Antibody Fv substitutions against a LytTR-type protein

The target was an HTH LytTR-type domain-containing protein from Paenibacillaceae, possibly a single domain of it: MAGLAVQTRDLYEDFEVERDILFFKLGSHGQVSFHGQNYNLKKRMSADEVQTLTRHASFVRLKSDCYVNAGKVSSIEDDRLYFGAKDAKSLTVSKRQQQLVRERMGR

The starting binder was an antibody Fv: VH: EVQLVESGGGLVQPGGSLRLSCATSGFTFKKYIMSWVRQPPGKALEWLGFIHSKMLMYTTEYSASVKGRFSISRDNSQSILYLQMNTLRAEDSATYYCARSSDKSNNMAYWGQGTSVTVSS VL: DIVMTQSPSSLAVSAGEKVTMSCKSSQSLLFEKFNINFLAWYQQKPGQSPKLLIYWASNRESGVPDRFTGSGSGTDFTLTINGVQAEDLAVYYCKQGLNGYTFGGGTKLELK

Structure prediction before any mutation:
């Protein structure tokens, strides 16, 4: 278990946004909460980096502070976006938000 | 110590191609945005493009003046930045710089010494 | 495309004087979410590579002397040098960072 903590830190510092991140949320003072499949990472980012993230084509804006990677959505059921198995991470979404995600998924 | 060294400049004929290299050391290459900037003799700086860090999937952006003719790539295993220049014209004659982003912003805080490119018949 | 216009193209001053130079953009450089302007100033001394002086309109890069001050917002920006020294003889460039990068044409500072 001690070795897992070190390996987890290395993975966070070496992640790629489109490949590894399911969704991200913007916080105050440049904090960004990145939600990966089995981890969460809070990282302070410059204004320049936030602008680049929020303009990235892979992410759909659900609300002013939440961006979802449409390519990572596996299913939309019961007003939730799922990113894998039933017990994996999910996001509650409105009917309009569901439609925005479906359009980006190419259906 | 952060070091950036451009190479590959020289004399080339109009319509030709040239690939510039920027060898880097002293920092974790994949973490930084890398840019190419040129300066014709006696003229202003002109940004050509940049390539993002690994976190932002190495996406590129180009100035309108070179889009479609120039391409930026990076070899993250060797810590080398490249500029491929195709369909060269006389107005591409300049000193070419590579630059690395600041730790605080995306701005270009570290610069190489430049390599000269002359496009002439 | 965002156009950056610098003025004057050149100016000459005596050592110790206050110098002000202007940079105007064709579009606002304000990123409203963080209230930050994507405007930077660079210094290029003769025969040297450029050096970053100011980022986000008014923040000095590490190691830049206090006599350099950036100000302005939106489309109008100013670089001020309070007490010019001989080592400040250079061309000064502004650059927008909102959409790609664009340099201004530069302001050449000469010492009388």
């Amino acid at each position: 278990m001690a070795g897992l903590a070190v390996q987890t830190r290395d993975l966070y510092e070496d992640f790629e946004v489109e490949r590894d991140i399911l969704f991200f949320k913007l916080g105050s003072h440049g904090q960004v909460s990145f939600h990966g499949q089995n981890y969460n990472l809070k990282k302070r980012m410059s204004a320049d980096e936030v602008q680049t993230l929020t303009r990235h084509a892979s992410f759909v804006r659900l609300k002013s502070d939440c961006y979802v990677n449409a390519g990572k959505v596996s299913s939309i059921e019961d007003d939730r976006l799922y990113f894998g198995a039933k017990d994996a991470k999910s996001l509650t979404v409105s009917k309009r938000q569901q439609q925005l995600v479906r359009e980006r998924m190419g259906r | 110590e952060v070091q950036l060294v451009e190479s590959g400049g020289g004399l080339v004929q109009p319509g030709g191609s040239l690939r510039l290299s920027c060898a880097t050391s002293g920092f974790t290459f994949k973490k930084y945005i890398m840019s190419w900037v040129r300066q014709p003799p006696g003229k202003a700086l002109e940004w050509l493009g940049f390539i993002h860090s690994k976190m932002l999937m190495y996406t590129t952006e180009y100035s309108a003046s070179v889009k479609g003719r120039f391409s930026i790539s990076r070899d993250n295993s060797q810590s080398i930045l490249y500029l491929q220049m195709n369909t060269l014209r006389a107005e591409d004659s300049a000193t070419y710089y590579c630059a690395r982003s600041s730790d605080k912003s995306n701005n270009m805080a570290y610069w190489g010494q430049g390599t000269s490119v002359t496009v002439s018949s | 495309d965002i156009v950056m216009t610098q003025s004057p193209s050149s100016l000459a001053v005596s050592a110790g004087e206050k110098v002000t130079m202007s940079c105007k953009s064709s579009q606002s450089l304000l990123f409203e979410k963080f209230n930050i302007n994507f405007l930077a100033w660079y210094q290029q001394k003769p025969g040297q590579s450029p050096k970053l002086l100011i980022y986000w309109a008014s923040n000095r890069e590490s190691g830049v002397p206090d006599r350099f001050t950036g100000s302005g917002s939106g489309t109008d920006f100013t670089l001020t040098i309070n007490g010019v020294q001989a080592e400040d003889l250079a061309v000064y460039y502004c650059k927008q960072g909102l959409n790609g990068y664009t340099f201004g044409g530069g302001t050449k500072l000469e010492l009388k």

The site centred on the target's Ala47–Arg55 helix, flanked by the largely acidic Asp14–Arg19 stretch and a patch around Leu26 and Gly30. Numbering is sequential along each chain, not an antibody scheme. Binder residues are marked heavy or light, and all others are the target's. All structures and binding effects here were computed, not measured.

Variant 1. Heavy S105D replaced a CDR-H3 serine that grazed Asp48, and light F31D replaced a CDR-L1 ring lying against Ala47 and Gln51. The variant was expected to be a weaker binder than the starting design and was dropped. No reliable pose emerged, but losing the ring or adding carboxylates near Asp48 may have hurt.

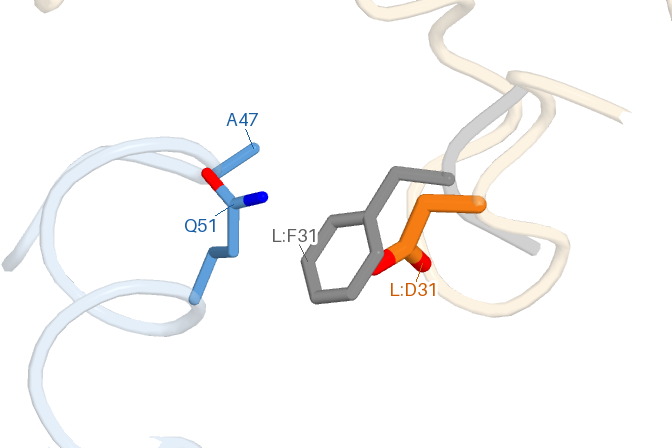
Light F31D is shown with the old side chain gray, the new one orange, and target Ala47 and Gln51 blue. Throughout, dashed lines are the polar contacts of just the one model drawn; the discussion ignores those that don't recur across predictions.

Variant 2. Heavy L56S removed a CDR-H2 leucine touching Thr52 and Leu53, while light F34W enlarged a CDR-L1 ring against Gly30, Ala47 and Val50. A much weaker binder was expected, so the starting design stayed. The pose was uncertain; serine may have covered too little of the helix, or tryptophan may have been too bulky.

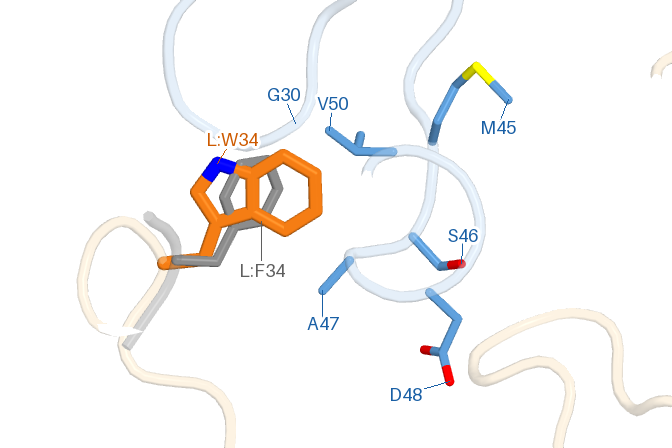
Light F34W is overlaid on the earlier pose near Gly30, Ala47 and Val50.

Variant 3. Heavy L56F changed the same leucine on Thr52 and Leu53, and heavy N107D changed a CDR-H3 residue without steady target contact. This was expected to be a much stronger binder and became the best design so far. Heavy Phe56 additionally reached Val17 and Glu49, and heavy Asn106 gained a backbone hydrogen bond to Asp48. Fuller hydrophobic packing plausibly helped, although the substitutions were not separated. Heavy Asp107 sat near the like-charged Asp48, yet might have helped position its loop.

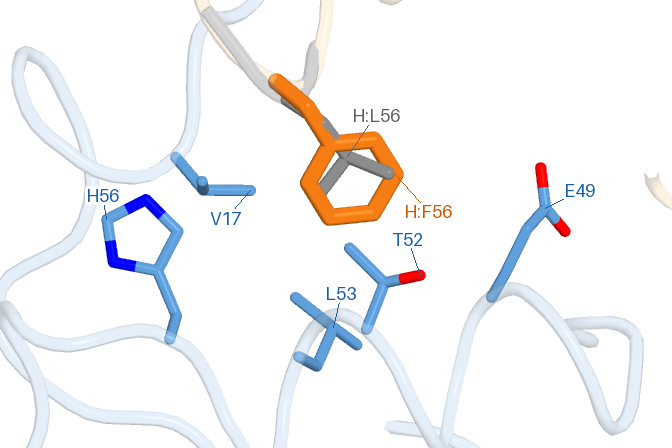
Heavy L56F is shown among Val17, Glu49, Thr52 and Leu53.

Variant 4. Heavy K30P replaced a CDR-H1 lysine salt-bridged to Asp14, and light F38Y added a hydroxyl to a CDR-L1 ring contacting Ala47, Asp48 and Gln51. Expected to be a much weaker binder, the variant was discarded. It could not be placed reliably. Proline cannot form that salt bridge, and the hydroxyl may have crowded the helix.

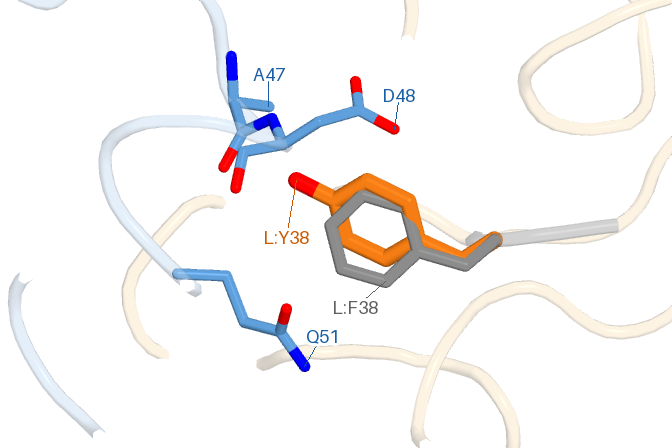
Light F38Y is overlaid on the earlier pose beside Ala47, Asp48 and Gln51.

Variant 5. Light F34M exchanged the ring on Gly30, Ala47 and Val50, and light L98Y altered a CDR-L3 residue making backbone hydrogen bonds to Gln51 and Arg55. The pair was expected to give a stronger binder, and both were carried forward. Both positions kept their partners, while light Lys33 gained Thr54 and light Phe31 lost Ala47. Flexible methionine may have let CDR-L1 settle more comfortably.

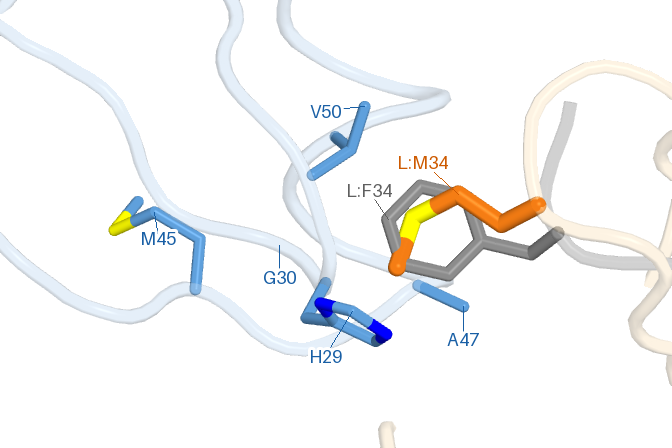
Light F34M is shown with Gly30, Ala47 and Val50.

Variant 6. Heavy M57I changed a CDR-H2 methionine then resting on Glu16, and heavy K104D reversed a CDR-H3 charge just brushing Ser46. The expectation was a weaker binder, so neither was kept. Heavy Ile57 touched Glu16 and Glu18, heavy Asp104 still brushed Ser46, and heavy Phe56 gained His56. These contacts did not explain the decline.

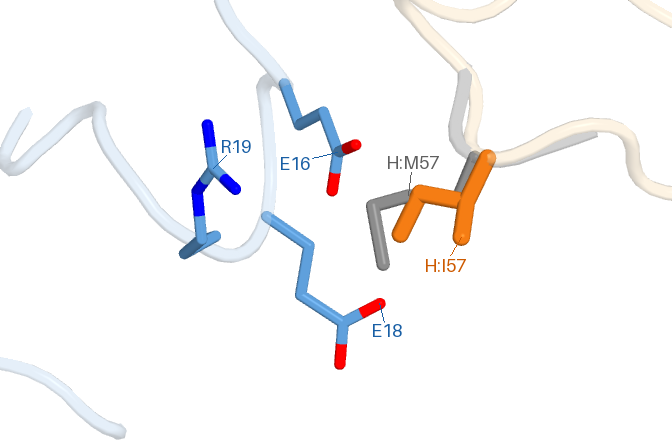
Heavy M57I is shown beside Glu16, Glu18 and Arg19.

Variant 7. Heavy M55S shortened a CDR-H2 methionine nestled among Phe15, Val17, Lys43 and Met45, and light M34F restored the ring at Gly30, Ala47 and Val50. This variant was expected to be a much weaker binder and was set aside. Heavy Ser55 kept the backbone-to-backbone hydrogen bond with Val17 but none of the packing, probably a major cost. Light Phe34 kept the methionine's partners, while light Lys33 lost Thr54.

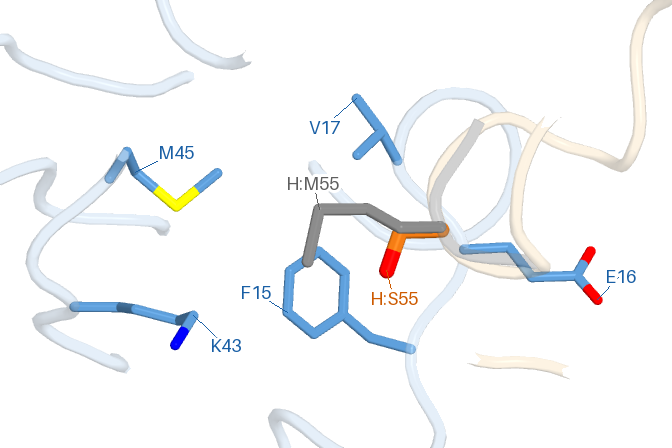
Heavy M55S is shown among Phe15, Val17, Lys43 and Met45.

Variant 8. Heavy K54D replaced a CDR-H2 lysine that lay along Asp14 and Glu16, salt-bridging the former. Light G97N replaced a CDR-L3 glycine scarcely touching Gln51. A much weaker binder was expected, and both were dropped. Heavy Asp54 faced Asp14 with the same charge, a switch from attraction to repulsion that likely outweighed light Asn97's new hydrogen bond to Asp48.

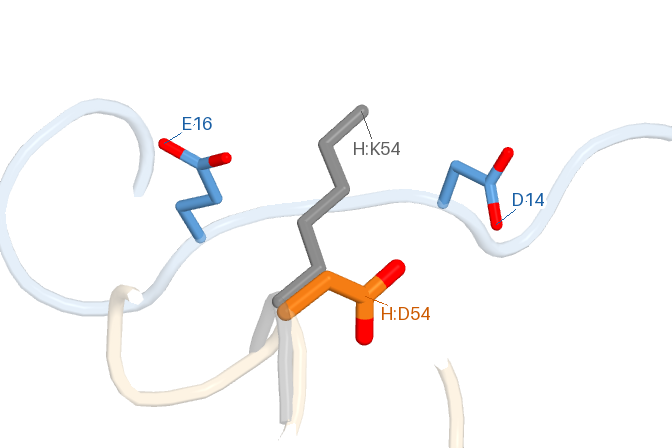
Heavy K54D is shown with Asp14 and Glu16.

Variant 9. Heavy N106K changed the CDR-H3 asparagine held against Asp48, and light K33Y changed the CDR-L1 lysine touching Leu26 and Thr54. The result was expected to be a weaker binder and was not kept. Heavy Lys106 still touched Asp48 but lacked the backbone hydrogen bond, and light Tyr33 traded Thr54 for Val50. Either loss may have outweighed a new salt bridge between heavy Lys54 and Glu16.

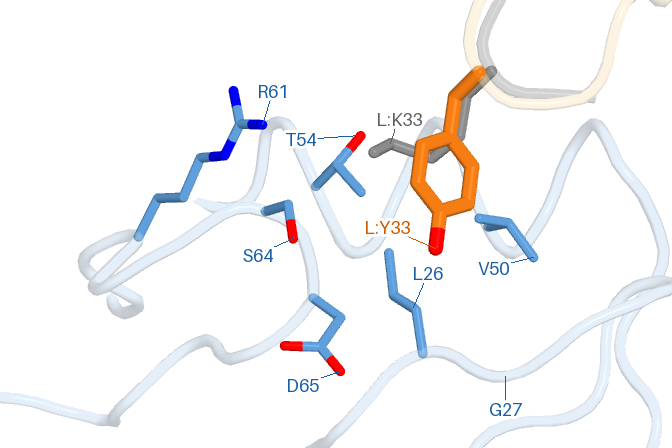
Light K33Y is shown near Leu26, Val50, Thr54 and Arg61.

Variant 10. Heavy F56V removed the ring on Val17, Thr52 and Leu53, and light F31N removed the ring then on Val50 and Gln51. Together they were expected to make a much weaker binder, leaving the best design so far unchanged. No dependable pose was found; both smaller residues probably covered the helix less well.

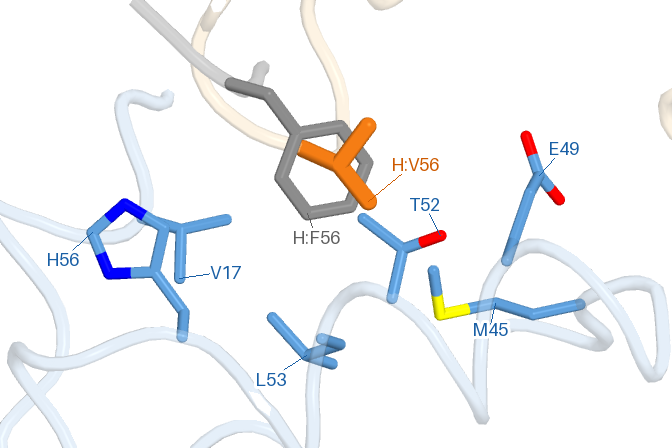
Heavy F56V is shown with Val17, Thr52 and Leu53.

Variant 11. In CDR-H2, heavy H52R replaced a histidine that skimmed Thr52, and heavy M57S replaced the methionine on Glu16. The variant was expected to be a stronger binder and became the best design so far. Heavy Ser57 hydrogen-bonded to Glu16, heavy Arg52 still only skimmed Thr52, and heavy Phe56 lost Val17. A polar partner for Glu16, added positive charge near an acidic surface, or both could account for the gain.

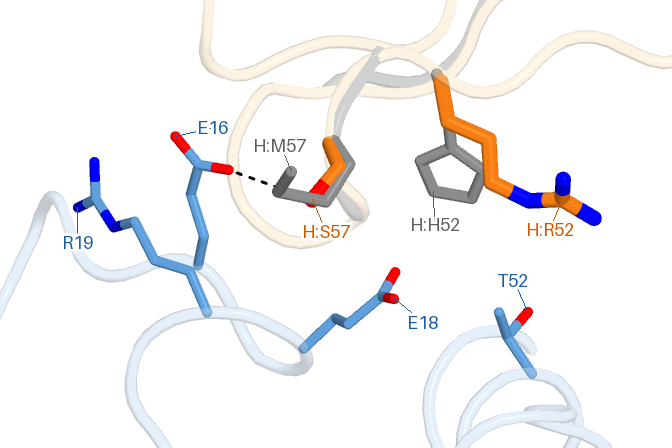
Heavy M57S and heavy H52R are shown with Glu16, Glu18, Arg19 and Thr52.

Variant 12. Light K33S shortened the lysine touching Leu26 and Thr54 near Arg61. Light Y98H replaced the tyrosine that leaned on Arg55 and made backbone hydrogen bonds to it and Gln51. An about equally strong binder was expected, and neither substitution was adopted. Light Ser33 made no steady contact, and light His98 kept only the bond to Arg55. The lost contacts may have been minor, or offset by relieving repulsion from Arg61.

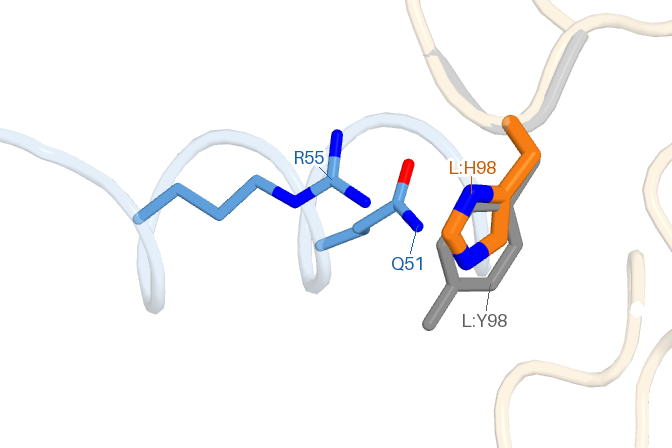
Light Y98H is shown beside Gln51 and Arg55.

Variant 13. Heavy F56M replaced the ring on Thr52 and Leu53, and light F38W enlarged the one on Ala47, Asp48 and Gln51. This was expected to be a much weaker binder and was discarded. The pose shifted, with heavy Met56 touching Glu49, Thr52 and Leu53, and light Trp38 touching Ser46 and Ala47. Heavy Asn106 lost its hold on Asp48, which salt-bridged to heavy Arg52 instead. The altered shapes probably unseated the helix.

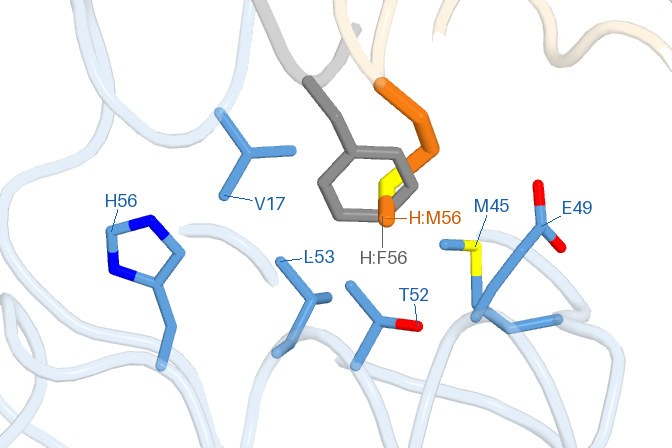
Heavy F56M is shown with Glu49, Thr52 and Leu53.

Variant 14. Heavy F56L returned leucine to the position on Thr52 and Leu53, and light K33G removed the side chain on Leu26 and Thr54. The expectation was a much weaker binder, so both were dropped. In a shifted pose, heavy Leu56 touched Glu49 and Leu53, light Gly33 grazed Gly27, and Asp48 again passed from heavy Asn106 to heavy Arg52. Since variant 12 tolerated losing the lysine, the missing ring or glycine's flexibility seemed likelier causes.

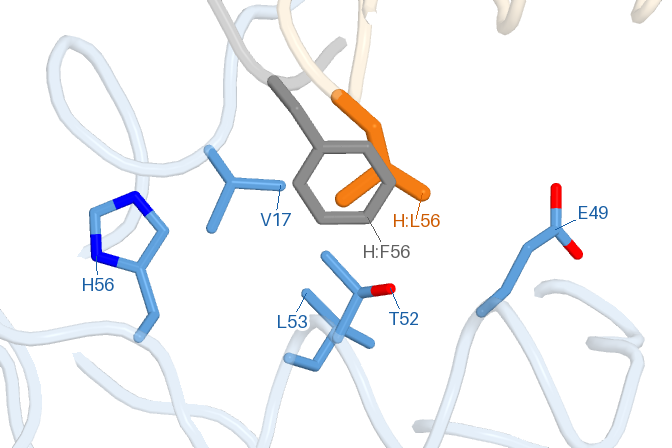
Heavy F56L is shown near Glu49, Thr52 and Leu53.

Variant 15. Heavy F56L, at Thr52 and Leu53, was paired with light F38M, replacing the ring on Ala47, Asp48 and Gln51. The variant was expected to be a much weaker binder and was not retained. Heavy Leu56 touched Glu49, Thr52 and Leu53, but light Met38 reached only Ala47. Although light Phe31 regained Ala47, heavy Asn106 lost its backbone hydrogen bond to Asp48. The two rings may have braced the helix better than aliphatic side chains could.

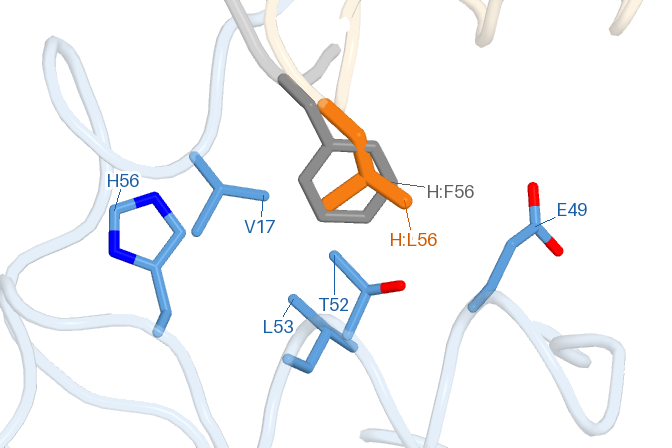
Heavy F56L is shown among Val17, Glu49, Thr52 and Leu53.

Variant 16. Heavy N106R replaced the asparagine on Asp48, and light Y98F took the hydroxyl from the tyrosine at Gln51 and Arg55. A much weaker binder was expected, and the best design so far stood. The pose moved, leaving heavy Arg106 against Glu16 near the like-charged Arg19, which light Phe98 only brushed. Arginine may have been too long for the space beside Asp48, though its effect was not isolated.

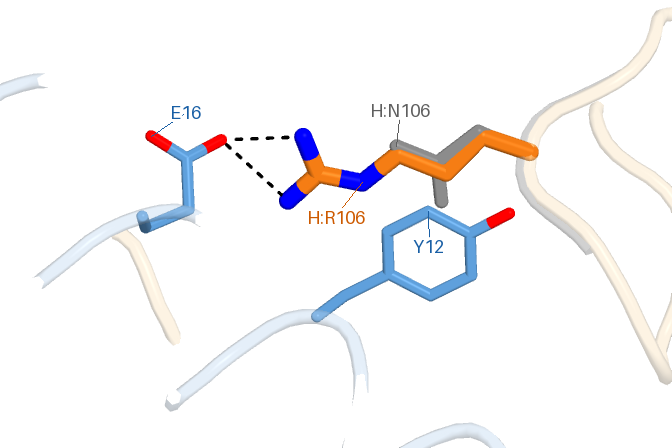
Heavy N106R is shown near Tyr12 and Glu16, with the old binder overlaid on the new pose.

The overall best was variant 11: VH: EVQLVESGGGLVQPGGSLRLSCATSGFTFKKYIMSWVRQPPGKALEWLGFIRSKMFSYTTEYSASVKGRFSISRDNSQSILYLQMNTLRAEDSATYYCARSSDKSNDMAYWGQGTSVTVSS VL: DIVMTQSPSSLAVSAGEKVTMSCKSSQSLLFEKMNINFLAWYQQKPGQSPKLLIYWASNRESGVPDRFTGSGSGTDFTLTINGVQAEDLAVYYCKQGYNGYTFGGGTKLELK

It carried heavy H52R, L56F, M57S and N107D with light F34M and L98Y. Its interface was confidently modelled, and it was expected to be a much stronger binder than the starting design.

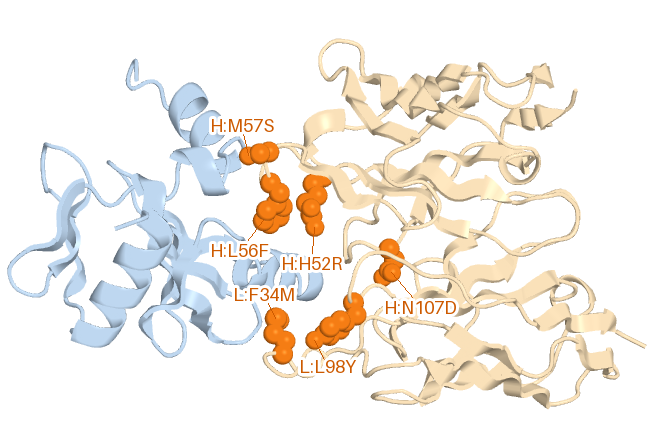
The whole final complex is shown with the target pale blue, the binder pale orange, and side chains differing from the start as orange spheres.

Because substitutions came in pairs, preferences at single positions remained inferences. The predictions favored a hydrophobic CDR-H2 anchor, with heavy Met55 among Phe15, Val17, Lys43 and Met45, and heavy Phe56 on Thr52 and Leu53. Along the helix they favored light Phe31 and light Phe38, flexible light Met34, compact heavy Asn106 at Asp48, and backbone hydrogen bonds from light Tyr98. The acidic stretch was best matched by positive or polar partners: heavy Lys30 and heavy Lys54 for Asp14, and heavy Ser57 for Glu16. The predictions disfavored variants that shrank the anchor, replaced those three phenylalanines, put tryptophan at light 34, placed an acid beside Asp14, or put a long basic side chain at heavy 106.